The target is Cse2/CasB from Pseudomonadota, a subunit of the type I-E CRISPR Cascade complex. The site of interest spans helices and loops in its N-terminal half.

Target sequence: MAHSRSTLHRRCVMPDAEEDLRYPADLAPSLAAALHSEGFPNGDRAALKRMGISGRTPLAYWRFLLRRVPERWQGDRYRLGWRTLICALALQHQSPQDGHRPLGRALAELGFSEARLEGLLAAEARVLATLMLRAARRIAAQRVRCDWRDFAQLLFAFNDDSRERINERIARDFYHISTIKPTAA

Starting nanobody: DVQLVESGGGLVQAGGSLRLSCAASGFILRYFSNYWGRQAPGKGREWVSGIKFFLGQTAYASSVKGRFTISRDNAKNTLYLQMNNLKPEDTALYYCAREGFAGGDPIPLYWGQGTQVTVSS

Folding the sequences together gives this model.
């Protein structure tokens, strides 16, 4: 199809060398880019949109996961997180990643109540995944861009200290309290 | 729009060196696997080298291993092919590409227009 379209332009200023991928959440922007790239099979994307977090896992999921996620993060402890994240990203429209819009701010812009936010931040395991996928559907419906690294960090916060840190950041961003300089997108 | 623009080709004597560049726009280079291929006159396209997204593992065709080096500069969103100890059989149109998602082996889906490398005896 579009094999060569030479258009002079655009000098997209990309971040300098990004840090090595140290945490699963670091993959979220690259997964978003791959899922929404021109040429990604429409049937695969549709299957990923429909898969949810329960029921039979479609082949499209394994095709995508095994190619994009390092083997060290393919074990059982990560399985629910990846399924949730990949489904959530597949639901989005083009260019869902915005490193300058934290998830907490996006949730506030979507009109989350404090009670709904509290429920999300207290949830664990499959309840968390269910609530996150509901949030992702709302994000998609409103075409909001956000930092999917935050979304992924919440799914992969396996110990209490990590969970409290990400919870605090999401809450702070929800109330529009700026505490951190933006990182490179 | 995904676009790939190659440069750095030219005429060089056998044993010489060239460095090819591929400027990418419309996508973040390191989020995808990228490749160099070449096409000699009257022949089909030949895979030359690839660099995997994420950790940047590299691979080379046996005909160029030890002589060519693929690399990328994430800050400039640019892919490179350093070609040393060039031989007349390296004469070809060289193009860069981004991974595709269909088919068996990683067959690139997007290609640049290419840059000509000519190696004289």
């Amino acid at each position: 199809m579009a094999h060569s379209r030479s258009t002079l332009h655009r000098r997209c200023v990309m971040p300098d060398a990004e840090e090595d991928l140290r945490y699963p959440a670091d993959l979220a922007p690259s997964l978003a880019a791959a899922l929404h790239s021109e040429g990604f099979p429409n049937g695969d994307r549709a299957a990923l949109k429909r898969m949810g977090i329960s029921g039979r896992t479609p082949l499209a999921y394994w095709r995508f996961l095994l190619r994009r996620v390092p083997e060290r993060w393919q074990g059982d402890r990560y399985r629910l997180g990846w399924r949730t994240l990949i489904c959530a990203l597949a639901l989005q429209h083009q260019s869902p990643q915005d490193g300058h819009r934290p998830l907490g701010r996006a949730l506030a812009e979507l009109g989350f109540s404090e009670a709904r936010l509290e429920g999300l931040l207290a949830a664990e395991a499959r309840v968390l995944a269910t609530l996150m996928l509901r949030a992702a559907r709302r994000i998609a419906a409103q075409r909001v861009r956000c930092d999917w690294r935050d979304f992924a960090q919440l799914l992969f916060a396996f110990n209490d200290d990590s969970r409290e840190r990400i919870n605090e950041r999401i809450a702070r961003d929800f109330y529009h309290i700026s505490t951190i300089k933006p990182t490179a997108a | 729009d995904v676009q790939l623009v190659e440069s750095g080709g030219g005429l060089v004597q056998a044993g010489g060196s060239l460095r090819l560049s591929c400027a990418a726009s419309g996508f973040i280079l390191r989020y995808f696997s990228n490749y160099w291929g070449r096409q000699a006159p009257g022949k089909g396209r030949e895979w030359v080298s690839g660099i995997k997204f994420f950790l940047g593992q590299t691979a080379y065709a046996s005909s160029v291993k030890g002589r060519f080096t693929i690399s990328r500069d994430n800050a400039k969103n640019t892919l490179y092919l350093q070609m040393n100890n060039l031989k007349p059989e390296d004469t070809a149109l060289y193009y860069c590409a981004r991974e595709g998602f269909a088919g068996g082996d990683p067959i690139p889906l997007y290609w640049g227009q290419g840059t000509q490398v000519t190696v004289s005896s």

Structures and outcomes are computed, not measured, with each substitution judged by how its modelled interface scores. Numbering is sequential along each chain. Each round alters the baseline, the best nanobody so far, which changes only when a substitution is kept.

Round 1. The starting nanobody cannot be placed reliably on the target, so its contacts are unknown. What follows from changing Phe53 to Val in CDR2?

Prediction: The variant is expected to be a weaker binder. Its placement is also uncertain, so contacts offer no explanation.

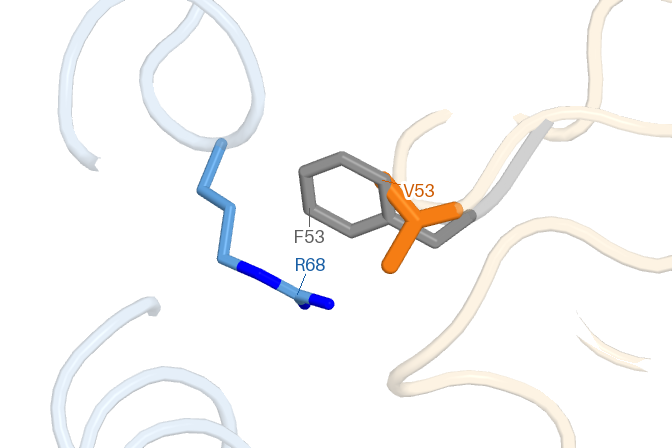
Phe53 to Val near target Arg68, with the old side chain gray, the new one orange and target residues blue. The close-ups each come from a single predicted structure, whose polar contacts are dashed; the discussion ignores those that don't recur across predictions.

Round 2. CDR3's partners are likewise unknown. How does Leu109 to Tyr fare there?

Prediction: The substitution is predicted to be neutral and is not kept. The binding mode stays unresolved.

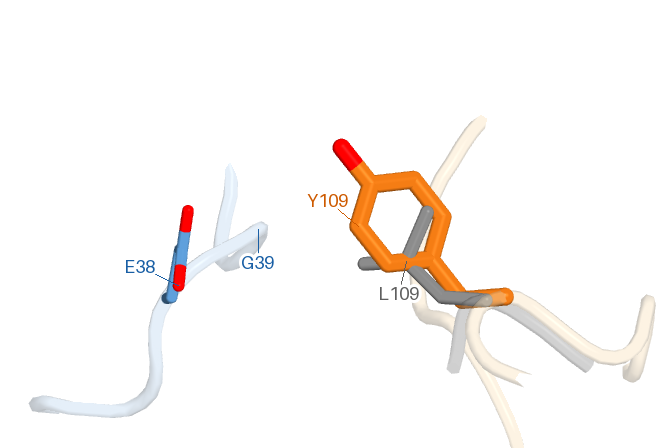
Leu109 to Tyr beside target Glu38 and Gly39.

Round 3. Still without contacts to go on, what happens when Arg98 to Asn removes a charge from CDR3?

Prediction: Predicted affinity decreases. Neither model is dependable enough to show why.

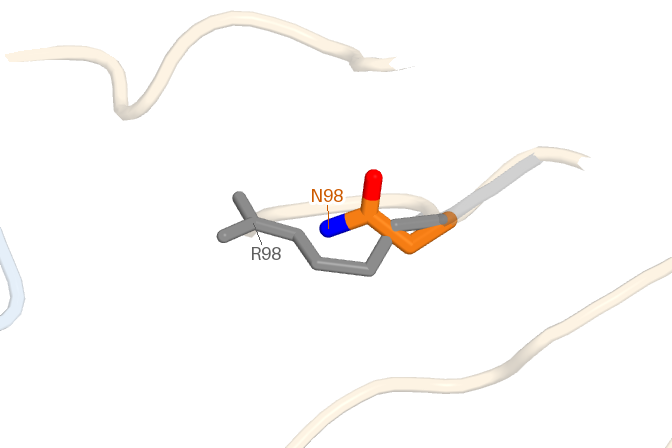
Arg98 to Asn, with no target residue close enough to draw.

Round 4. Phe54 to Leu replaces a CDR2 ring whose partners are undefined. What is the effect?

Prediction: Predicted binding is stronger, and Leu54 joins the baseline. The nanobody now docks confidently, with Leu54 against target Leu21 and Ser30. A branched hydrophobic side chain may fit this patch better than a broad ring.

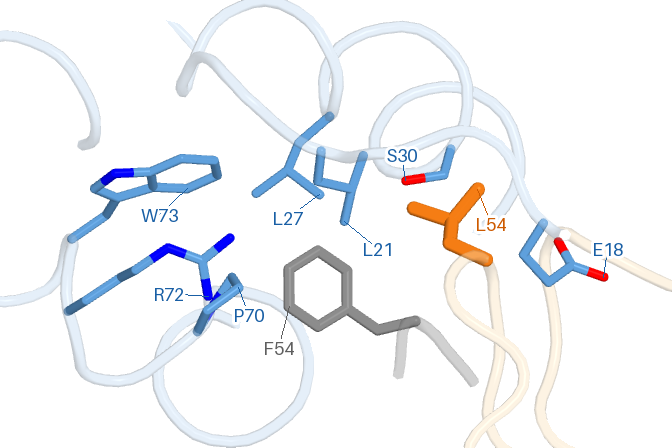
Phe54 to Leu among target residues including Leu21, Leu27 and Ser30.

Round 5. In CDR1, Phe32 rests on target Ala33, Ala34 and Ser37. What does Phe32 to Trp do?

Prediction: A much weaker binder is expected. Confidence in the docking is lost, perhaps because these small target residues bring the ring close to the helix backbone, leaving little room for an indole.

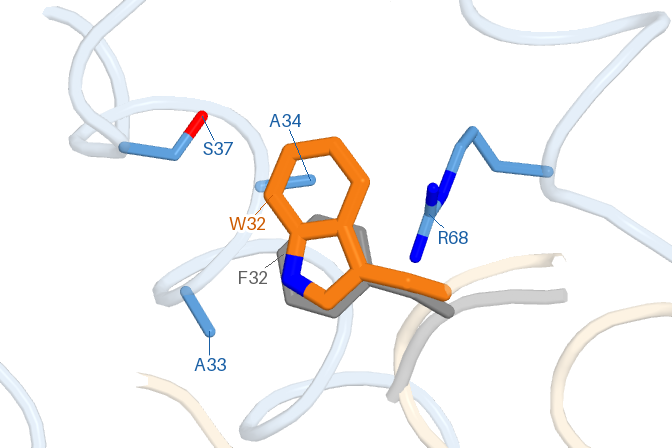
Phe32 to Trp with target Ala33, Ala34, Ser37 and Arg68.

Round 6. CDR2's Phe53 lies against target Arg68. How does Phe53 to Trp compare?

Prediction: It is far inferior by the score. No reliable arrangement emerges, suggesting that the larger ring is hard to accommodate beside the arginine.

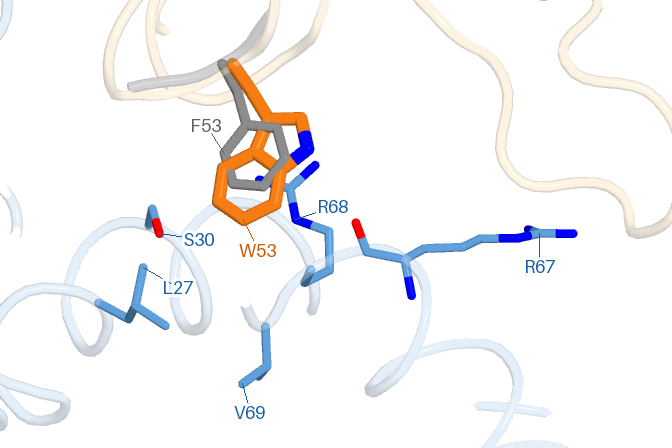
Phe53 to Trp, overlaid on the earlier pose near target Leu27, Arg67 and Arg68.

Round 7. Gly104 in CDR3 makes a backbone hydrogen bond to target Arg67. What comes of Gly104 to Trp?

Prediction: Predicted affinity increases, and Trp104 is kept. The nanobody shifts, and the indole meets target Arg63 and Leu66, probably burying surface that glycine cannot. Binder Asp73 also leaves the vicinity of target Asp16, which may ease charge repulsion.

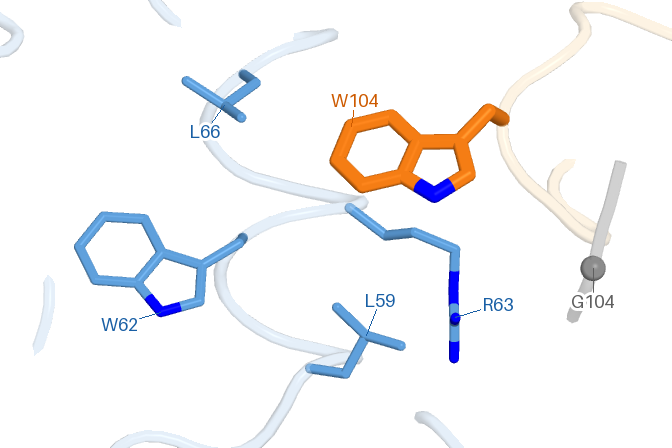
Gly104 to Trp with target Leu59, Trp62, Arg63 and Leu66.

Round 8. CDR1's Tyr31 covers target Pro29, Ser30 and Ala33, and its backbone hydrogen-bonds to target Arg68. What about Tyr31 to Arg?

Prediction: Modelled binding is far weaker, and the complex becomes uncertain. A flexible, charged chain seems a poor replacement for a ring on this largely nonpolar helix face.

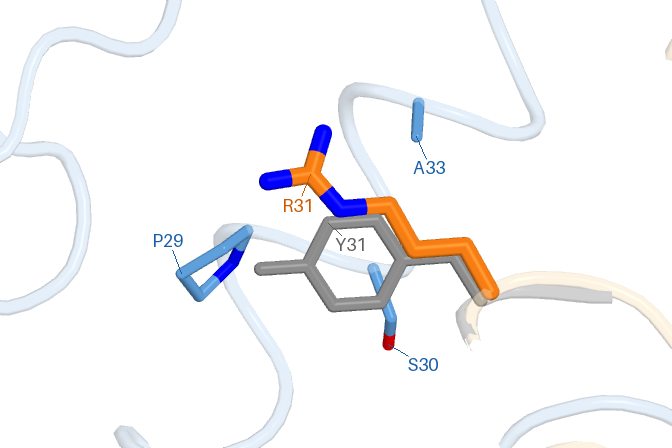
Tyr31 to Arg, overlaid on the earlier pose beside target Pro29, Ser30 and Ala33.

Round 9. Gln57 in CDR2 grazes target Pro15 and Glu18. How does Gln57 to Thr turn out?

Prediction: Predicted affinity is essentially unchanged, so Gln57 stays. Threonine leans on target Ala17, apparently trading one minor contact for another.

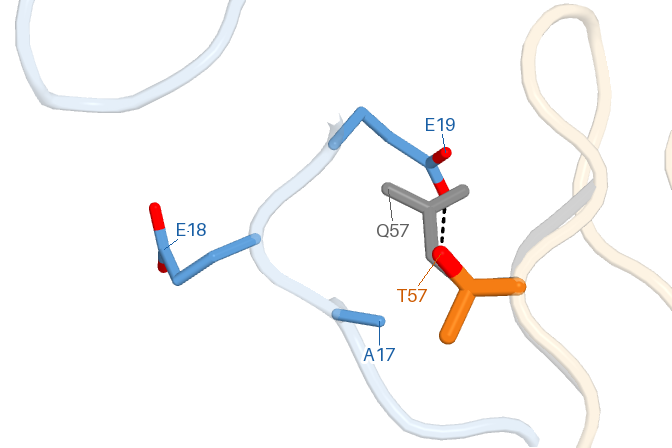
Gln57 to Thr near target Ala17, Glu18 and Glu19.

Round 10. CDR3's Ile107 has no consistent partner on the target. What does Ile107 to Leu change?

Prediction: The two are about level by the score, and Ile107 stays. Leucine finds no lasting contact either, which likely explains the tie.

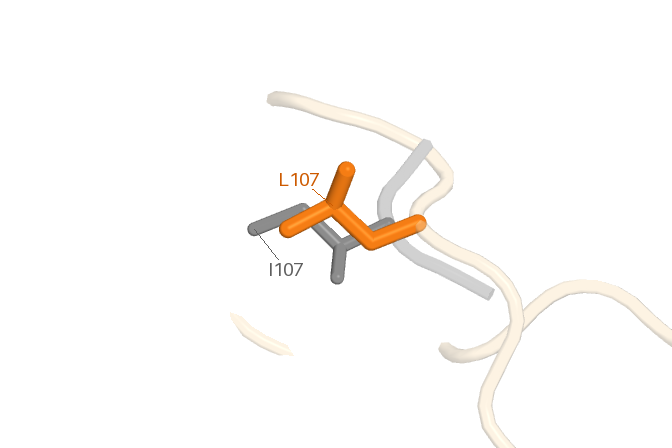
Ile107 to Leu, with no target residue within drawing range.

Round 11. With Trp104 in the baseline, binder Phe53 still contacts target Arg68. How does Phe53 to Trp fare in this setting?

Prediction: It is again predicted to be strongly deleterious. The indole does reach target Leu27 and Arg68, so the contacts alone do not explain the loss; a strained fit is possible.

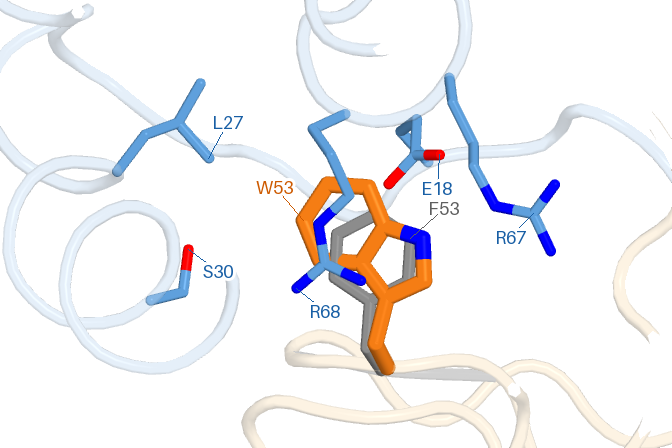
Phe53 to Trp with target Leu27, Ser30, Arg67 and Arg68.

Round 12. The backbone of Gly100 in CDR3 hydrogen-bonds to target Arg67. What results from Gly100 to Gln?

Prediction: Predicted affinity decreases sharply. The nanobody moves, Gln100 only brushes target Arg67, and binder Trp104 leaves target Leu66. Binder Phe101 gains target Phe64, binder Tyr110 hydrogen-bonds to target Glu38, and binder Asp1 moves clear of that like charge. These gains apparently cannot offset the lost backbone bond, which the long side chain may disrupt.

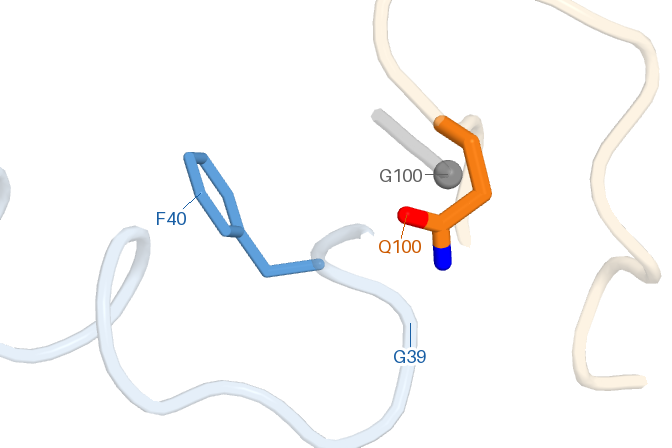
Gly100 to Gln beside target Gly39 and Phe40.

Round 13. Leu55 in CDR2 sits against target Glu18 and Leu21. What happens with Leu55 to Gly?

Prediction: This variant is expected to be a stronger binder and becomes the baseline. Gly55 merely skims target Glu19, while binder Trp104 exchanges target Leu66 for Leu59. The contacts give no clear reason, though glycine might let CDR2 turn more easily.

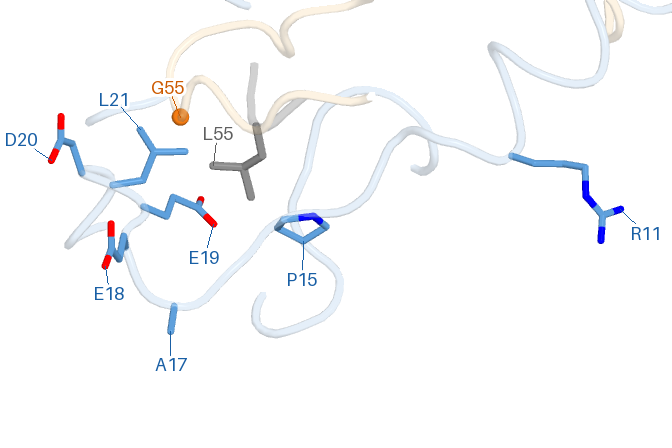
Leu55 to Gly along the target loop containing Glu18, Glu19 and Leu21.

Round 14. CDR3's Arg98 donates a hydrogen bond to the backbone of target Glu38. How does Arg98 to Tyr compare?

Prediction: Predicted binding is much weaker, and the nanobody can no longer be placed with confidence. Tyrosine probably cannot reproduce arginine's flexible reach to that backbone.

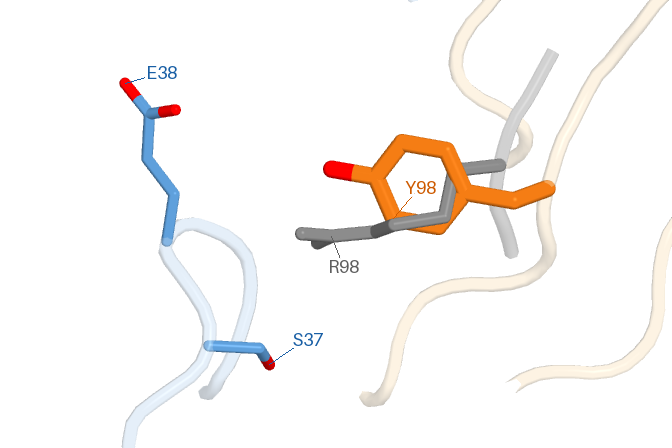
Arg98 to Tyr near target Ser37 and Glu38.

Round 15. Binder Ile107 still lacks a regular target contact. What is the effect of Ile107 to Tyr?

Prediction: The variant is inferior by the score. Tyr107 makes glancing contact with target Thr7, and binder Trp104 switches from target Leu59 back to Leu66. The ring may disturb CDR3 while adding little itself.

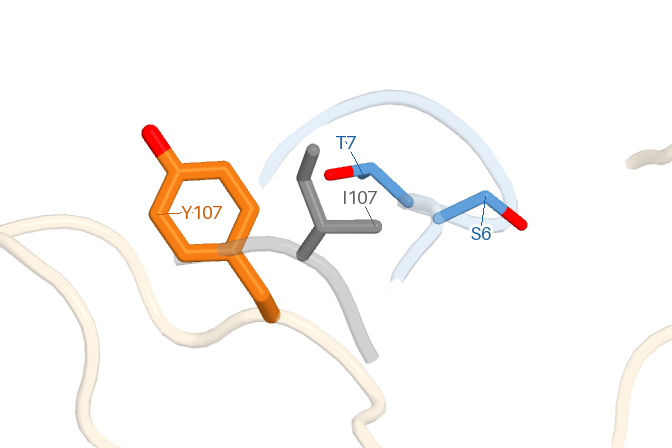
Ile107 to Tyr beside target Ser6 and Thr7.

Round 16. Phe53 to Asn puts a small amide where the CDR2 ring meets target Arg68. What follows?

Prediction: Computed affinity falls steeply. In a shifted pose, Asn53 scarcely reaches target Arg67 and Arg68. Binder Phe101 loses both arginines while gaining target Pro41, and binder Phe32 loses target Ala33. A new salt bridge from binder Arg72 to target Glu19 does not compensate. As Val and Trp also fared worse, phenylalanine's size and shape seem to hold this region in register.

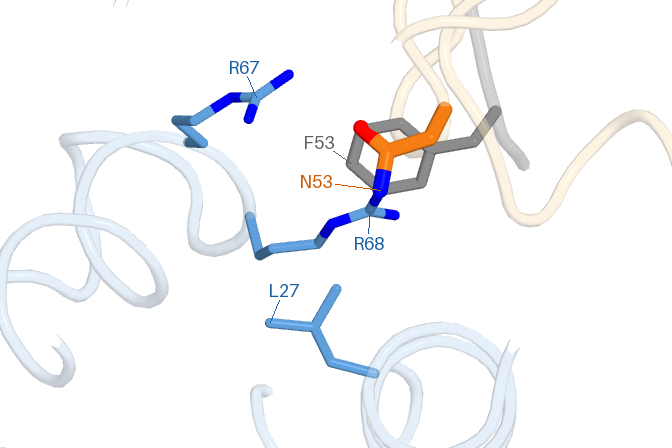
Phe53 to Asn with target Leu27, Arg67 and Arg68.

Round 17. Binder Gly100 retains its backbone hydrogen bond to target Arg67. How does Gly100 to Ser fare?

Prediction: It is predicted to be highly beneficial and is kept. The bond survives as the pose adjusts. Binder Leu54, Phe101 and Ala102 gain contact with target Leu27, Phe64 and Gly39, respectively, though binder Trp104 leaves target Leu59. Unlike glutamine, serine may be small enough to allow closer packing without sacrificing the bond.

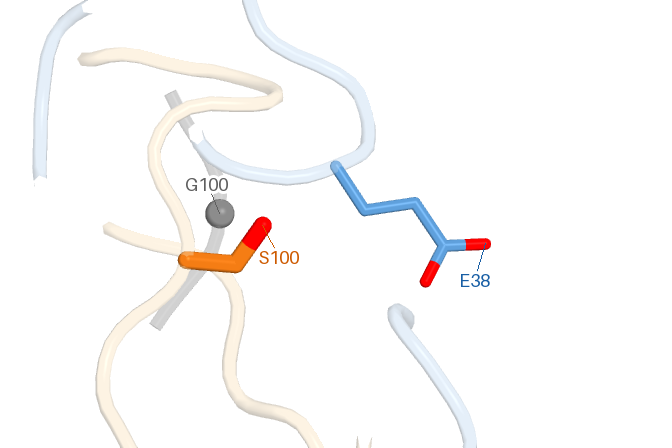
Gly100 to Ser near target Glu38.

The best design overall combines Phe54 to Leu, Leu55 to Gly, Gly100 to Ser and Gly104 to Trp. Its interface is modelled confidently, and its predicted binding is far stronger than that of the starting nanobody.

Final sequence: DVQLVESGGGLVQAGGSLRLSCAASGFILRYFSNYWGRQAPGKGREWVSGIKFLGGQTAYASSVKGRFTISRDNAKNTLYLQMNNLKPEDTALYYCARESFAGWDPIPLYWGQGTQVTVSS

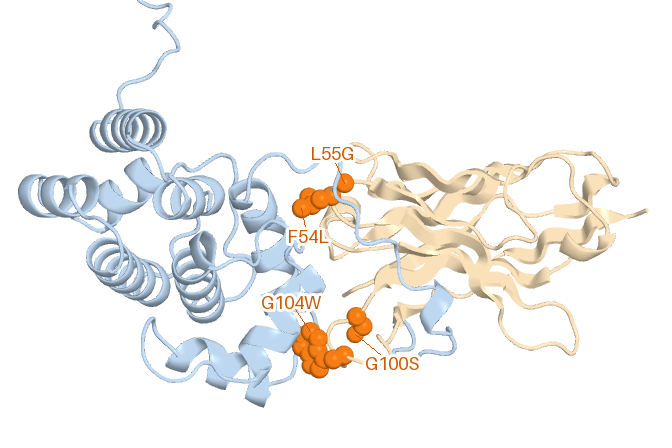
The final complex, with the target pale blue, the binder pale orange and side chains that differ from the start as orange spheres.

Against this target, the predictions favor a binder organized around target Arg67 and Arg68. Binder Glu99 forms salt bridges with both, the binder backbone at positions 31, 100 and 103 supplies hydrogen bonds, and binder Phe53, Phe101 and Trp104 surround the pair with rings. The latter two also cover target Phe40 and Phe64, and Trp104 hydrogen-bonds to target Asp44.

Elsewhere on the binder, they favor the rings of Tyr31 and Phe32 against the helix bearing target Ala33, a branched hydrophobic Leu54, a minimal Gly55, a small Ser100 and the long, basic Arg98. Binder Tyr35, Lys52 and Ala59 gather around target Met14, although their preferences are untested. Positions 57 and 107 tolerate the modest changes to Thr and Leu, respectively.

The predictions argue against enlarging binder Phe32 or Phe53 to Trp, shrinking Phe53, placing Arg at 31, replacing Arg98, or introducing Gln at 100 or Tyr at 107.